Q: The target is a tail assembly protein G domain-containing protein from Vibrio, possibly a single domain of it: MYLHTLPISVGSKTFVLSEFTALDRLRDLEYTVEQPEEEVLGDNASDKEKMAYGLRREQIILDQVTHSIALSLVHQHRSDDNNVHEYAHVLELQNTVKAQWPNRKVNEAYELLKKLNDPKFEPEEESEPKEPQDPPTPEKS

The starting design is a 74-residue minibinder: SERRRELEARLALLQQFEAWIAGLFANLVGAIEITPEEFAALSLRDQRAVRSRQPTRRYIRQDIREVQRELAAL

Here is the predicted structure of the unmutated complex.
Amino acid sequence: MYLHTLPISVGSKTFVLSEFTALDRLRDLEYTVEQPEEEVLGDNASDKEKMAYGLRREQIILDQVTHSIALSLVHQHRSDDNNVHEYAHVLELQNTVKAQWPNRKVNEAYELLKKLNDPKFEPEEESEPKEPQDPPTPEKS
Amino acid sequence: SERRRELEARLALLQQFEAWIAGLFANLVGAIEITPEEFAALSLRDQRAVRSRQPTRRYIRQDIREVQRELAAL
């Protein structure tokens, strides 16, 4: 209720992404700050070394993106009485997303999450059913 | 010649890697074609991601140019 949500379908399952709570924001920022600092390749790096560097950077980005997605997904199962929202569960969801979601769906989820966390987010009206335009109607006449 | 074939094979590999990196950038944040204004509007994390990809692109492009120069000299 207090968090905006958007659905995402992955295979036959539907998941619910939520905007971040204040704690989610802090955890996500802390995760980002704790990523390794940017490495600098030497001038004589081989082709293989350059490729391996690029792969390490992409792994770091994938970890950051899936961490954000997992923080959002965990709210689907919150209950005051029956569940403990443990960070370990967030990390389990992160690993599940990395292992099971197609890359296209990871990217879709990240874009939806950025929209949810945008201060200008417009729920529902913005999801615009491709039939946008009752409005422009200055039909006038 | 054998040297030409070696250079052409390396060029193909570098170009495949460049395309692979471009595909990943297009899948995350759209970092491949970003203006300074768009960059400034990104979160710290997305700015770091964009920054972290730039050295790889630069290195690969430099190597591609070098291989192309050597091919032209044969």

How does it sit?

A: Binder helices 1 and 3 lie against a mostly helical site. Binder F17, W20 and L28 cover target M51, L55 and I61, while binder R10, R45 and R53 form salt bridges with target D47, D28 and E58. All structures and outcomes here come from computer prediction, not from experiment.

Q: What does L28→V/Y59→T/D63→M do?

A: Binder L28 touches target I61, V65 and N107, Y59 meets target L41 and K50, and D63 pairs with target K50. The variant is a far poorer predicted binder, with no reliable placement. Shrinking two packing residues may be responsible, but the three effects cannot be separated.

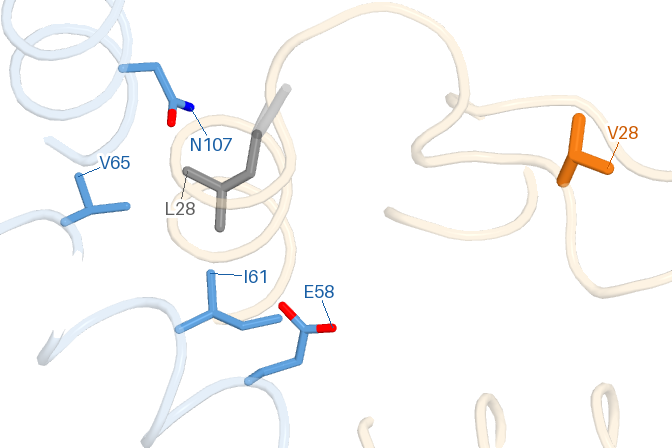
L28→V is overlaid on the parent pose near target E58, I61, V65 and N107, with the old side chain gray, the new one orange and target residues blue. These views use one predicted model apiece and draw its polar contacts as dashes; some don't hold up in repeat predictions, and the text doesn't count them.

Q: And R53→E?

A: Binder R53 pairs with target E58 and rests on I61. The mutation underperforms heavily in silico, leaving the pose uncertain. It probably replaces attraction to E58 with repulsion.

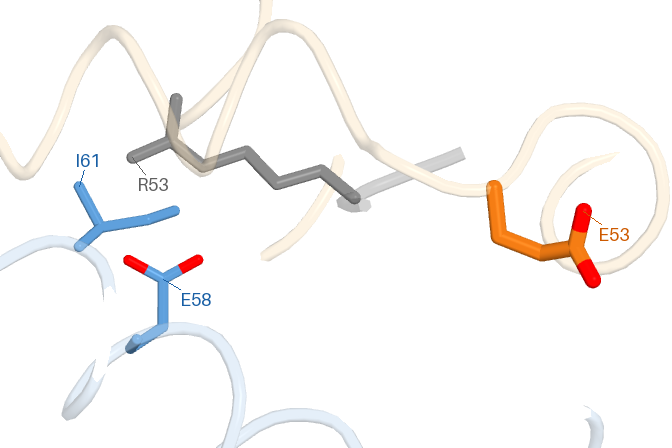
R53→E is overlaid on the parent pose beside target E58 and I61.

Q: What about L24→W?

A: Binder L24 lies against target E58. Predicted binding is about unchanged, so the parent sequence stays. Tryptophan adds a hydrogen bond to E58, and binder L28 reaches target L62, without evident benefit.

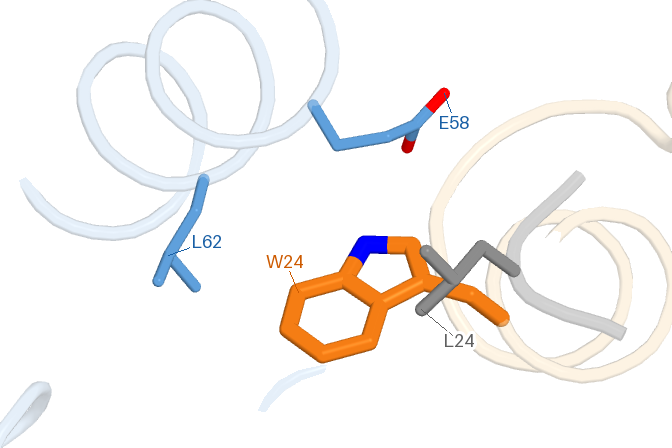
L24→W is shown with target E58 and L62.

Q: How does R48→F/A49→M/D63→S fare?

A: Binder R48 grazes target T32, A49 touches target I61, and D63 pairs with target K50 while close to the like-charged D47. This variant is a far better predicted binder and becomes the parent sequence. F48 meets target T32, Q35 and I60; M49 spans target I61, Q64, V65 and Y110; S63 hydrogen-bonds to target D47 and K50. Fuller nonpolar packing and less repulsion may both help, though no mutation earns individual credit.

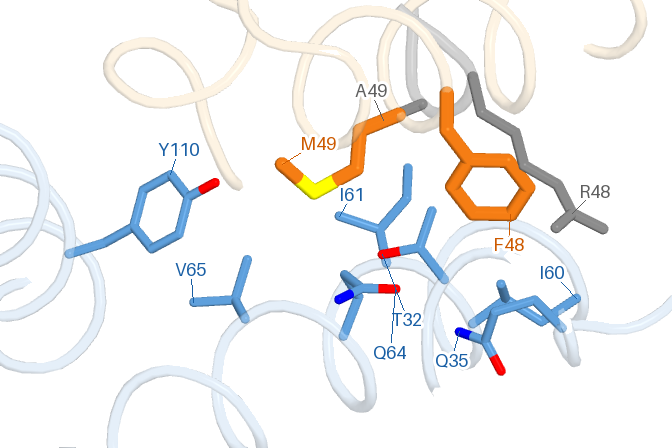
R48→F/A49→M is shown with target T32, Q35, I60, I61, Q64, V65 and Y110.

Q: What happens with Y59→D?

A: Binder Y59 lies against target L41, K50 and Y53 and hydrogen-bonds to the L41 backbone. The variant underperforms by a wide margin in silico. Aspartate keeps only K50 as a partner, suggesting that tyrosine's ring and its reach to the target loop matter.

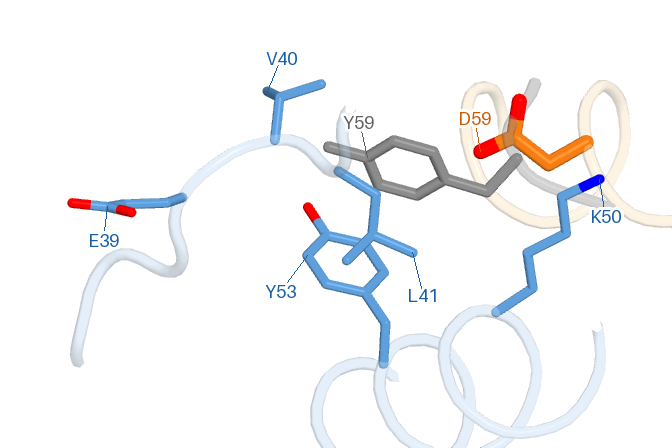
Y59→D is shown with target E39, V40, L41, K50 and Y53.

Q: And N27→E?

A: Binder N27 only brushes target N107 and E111. The prediction holds about level, and the mutation is not kept. Glutamate just skims E111, apparently too peripheral to matter in this parent sequence.

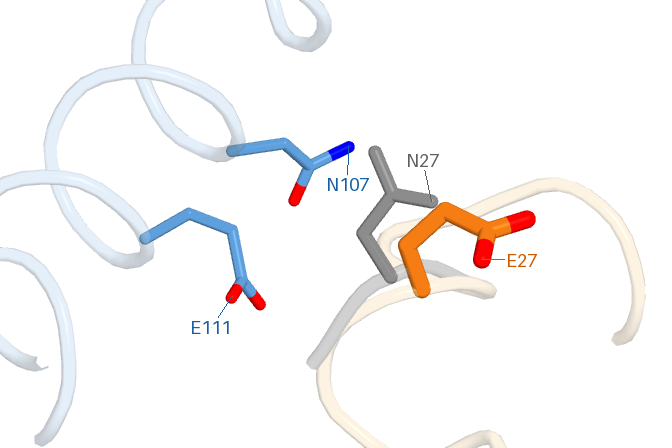
N27→E is shown with target N107 and E111.

Q: What of F17→Y/F48→Y/T56→I?

A: Binder F17 covers target M51, G54 and L55, F48 meets target T32, Q35 and I60, and T56 touches target Y53 and G54. The result is a much poorer predicted binder without a dependable pose. A buried hydroxyl or crowding by isoleucine could be costly, but the cause is unresolved.

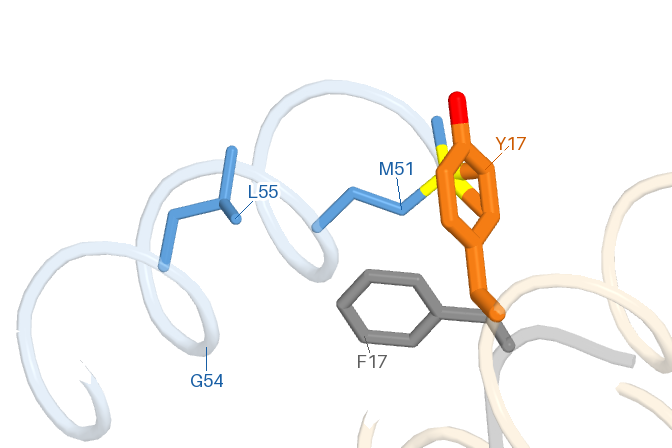
F17→Y is shown with target M51, G54 and L55.

Q: How about R10→G/R45→A/Q62→H?

A: Binder R10 pairs with target D47, R45 engages target D28, Q64 and Y110, and Q62 grazes target K50. In silico, the variant underperforms severely and cannot be placed reliably. Losing two salt bridges is a plausible cause, and glycine may also loosen the helix.

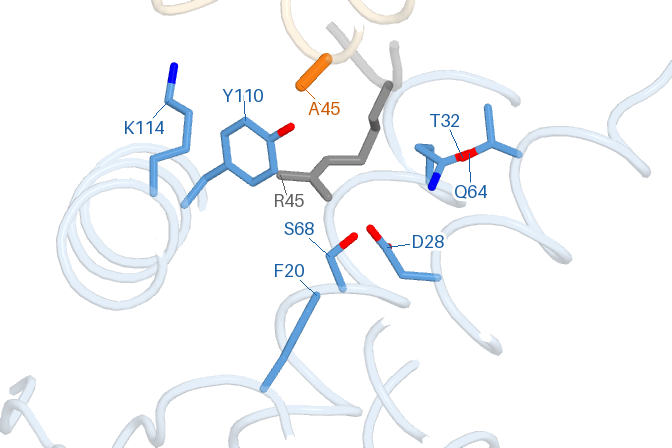
R45→A is overlaid on the parent pose among target F20, D28, T32, Q64, S68, Y110 and K114.

Q: What does R10→K/L13→F/S52→D do?

A: Binder R10 bridges to target D47, L13 touches target M51, and S52 hydrogen-bonds to target R57 while resting on I61. This is a far poorer predicted binder, with no trustworthy pose. Lysine preserves the charge, so arginine's geometry may matter, but either other mutation could be responsible.

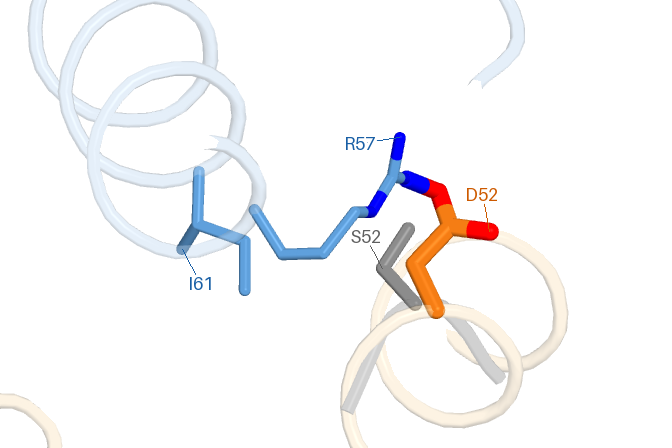
S52→D is shown with target R57 and I61.

Q: And L13→E/D46→E/F48→A?

A: Binder L13 touches target M51, D46 bonds to target Y110 and K114, and F48 covers target T32, Q35 and I60. The variant roughly ties in silico and is not carried forward. E13 still touches M51 and E46 keeps the K114 salt bridge, while A48 has no lasting contact. The ring may be dispensable, although new hydrogen bonds from binder R45 to target Q64 and S68 could compensate.

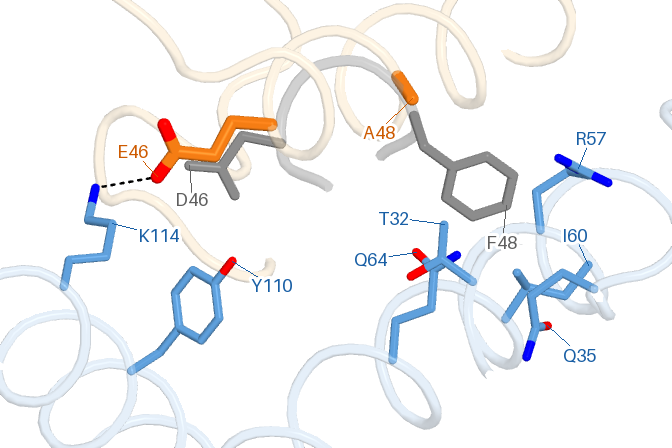
D46→E/F48→A is shown with target T32, Q35, R57, I60, Q64, Y110 and K114.

Q: What about Q62→H alone?

A: Binder Q62 hardly reaches target K50. Predicted binding is similar, and the parent sequence stands. Histidine is equally marginal, which points to the arginine losses as the likely trouble in R10→G/R45→A/Q62→H.

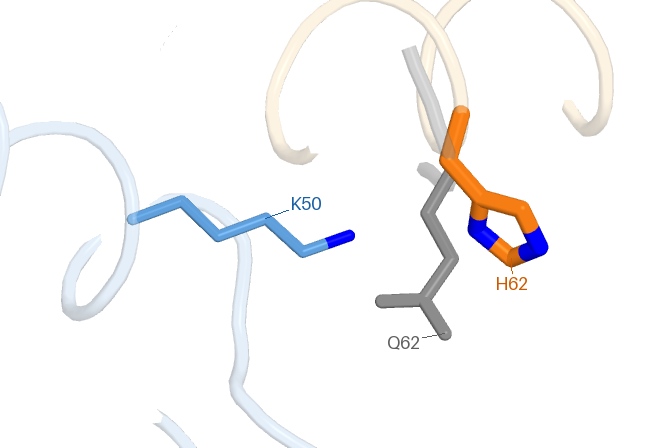
Q62→H is shown with target K50.

Q: How does R10→W fare?

A: Binder R10 lies against target D47 in a salt bridge. Tryptophan makes a much poorer predicted binder whose placement is uncertain. The lost charge pairing, the added bulk or both may explain it.

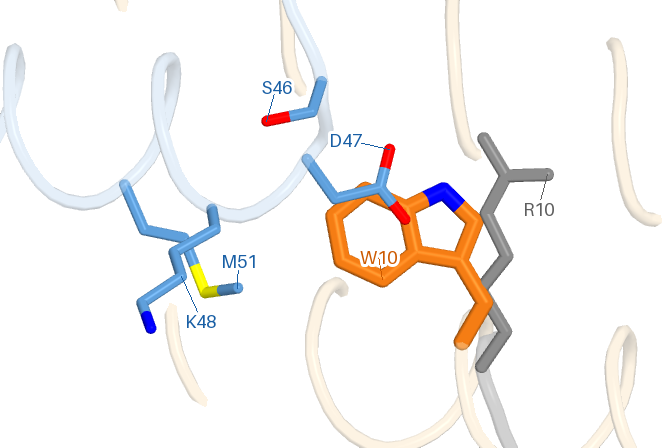
R10→W is overlaid on the parent pose near target S46, D47, K48 and M51.

Q: And R53→N?

A: Binder R53 bridges to target E58 and leans on I61. The variant underperforms in silico. Asparagine scarcely reaches either residue, so both replacements at this position suggest a need for a long, positive side chain.

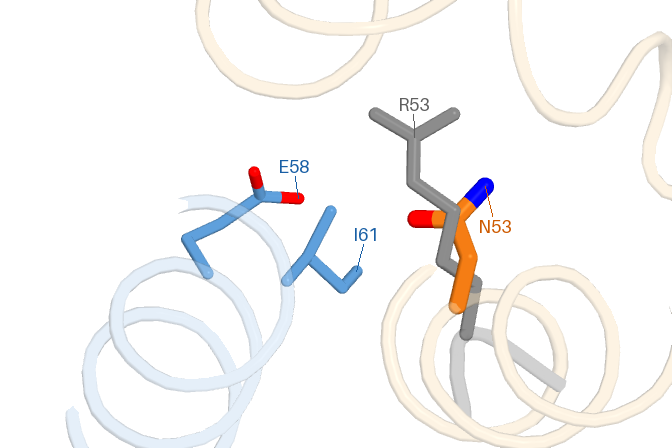
R53→N is shown with target E58 and I61.

Q: What happens with P55→T?

A: Binder P55 sits against target E38 and Y53. The variant outperforms in silico and becomes the parent sequence. Threonine keeps the Y53 contact and hydrogen-bonds to E38, while binder F48 trades target T32 for R57. The new bond or a less constrained backbone may account for the gain.

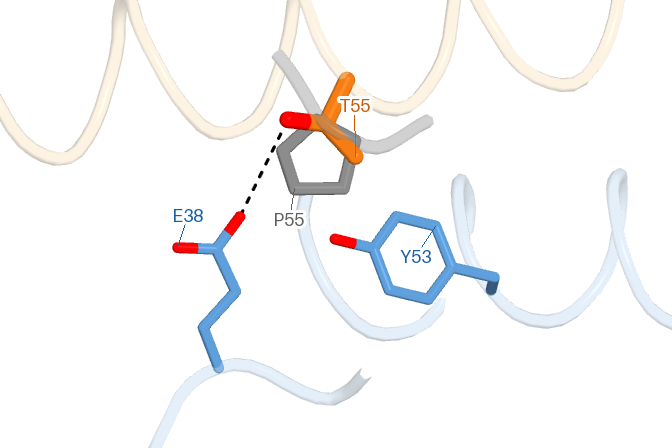
P55→T is shown with target E38 and Y53.

Q: What does N27→E do in this parent sequence?

A: Binder N27 makes only glancing contact with target N107. The variant is a better predicted binder and is carried forward. Glutamate now hydrogen-bonds to N107, which it does not do in the proline-containing variant. Perhaps binder T55 adjusts the fit enough to allow this.

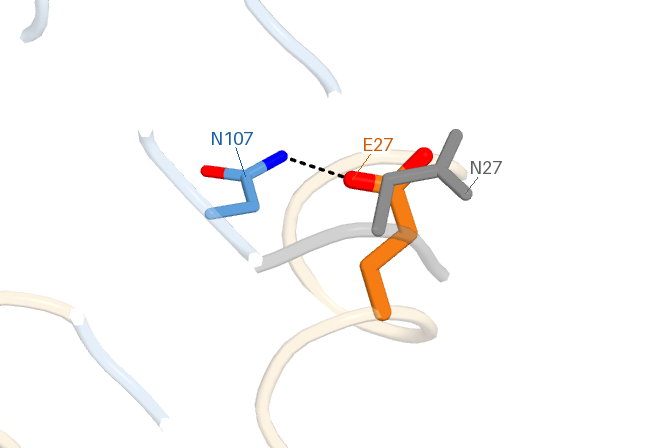
N27→E is shown with target N107.

Q: And F48→N?

A: Binder F48 rests on target R57 and I60. The two sequences perform about equally in silico, so phenylalanine stays. Asparagine has no stable target contact, suggesting that the ring contributes little here.

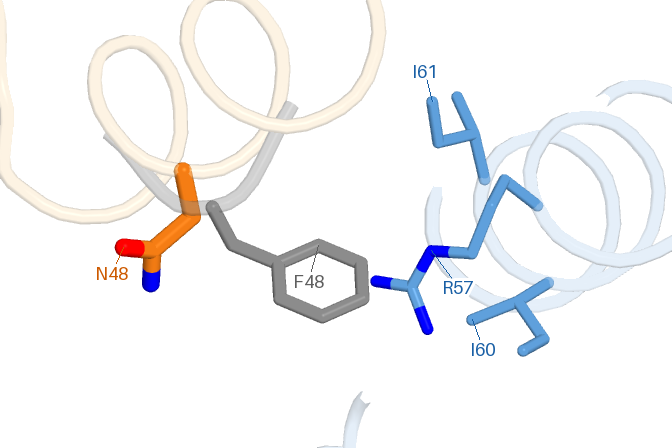
F48→N is shown with target R57, I60 and I61.

Q: Which design is best overall?

A: The one carrying N27→E/R48→F/A49→M/P55→T/D63→S, a far better predicted binder than the start, with a confidently modelled interface. Its sequence is: SERRRELEARLALLQQFEAWIAGLFAELVGAIEITPEEFAALSLRDQFMVRSRQTTRRYIRQSIREVQRELAAL

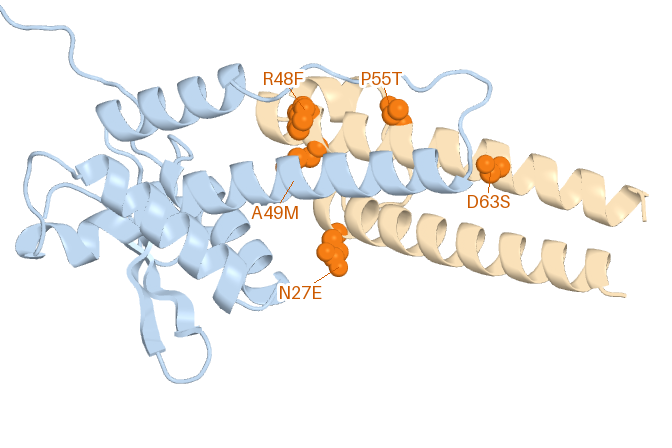
The final complex shows the target in pale blue and the binder in pale orange, with side chains that differ from the start as orange spheres.

Q: What does this target want from a binder?

A: The predictions favor arginines at binder positions 10 and 53, facing target D47 and E58, and tyrosine at 59, reaching the target's L41 loop. Single mutations support each. Binder R45 against target D28, F17 on target M51 and L55, and S52 beside target R57 also look useful, though they change only alongside other residues. The same caution applies to the long, nonpolar M49 over target I61, V65 and Y110, and the small, neutral S63 between target D47 and K50.

Threonine is favored at binder position 55, although its bond to target E38 is absent from the final model, and glutamate at 27 helps once that threonine is present. Binder positions 24, 48 and 62 tolerate the single replacements tried. The predictions argue against an acid facing target E58, a bulky neutral residue replacing binder R10, and short side chains at binder positions 53 and 59.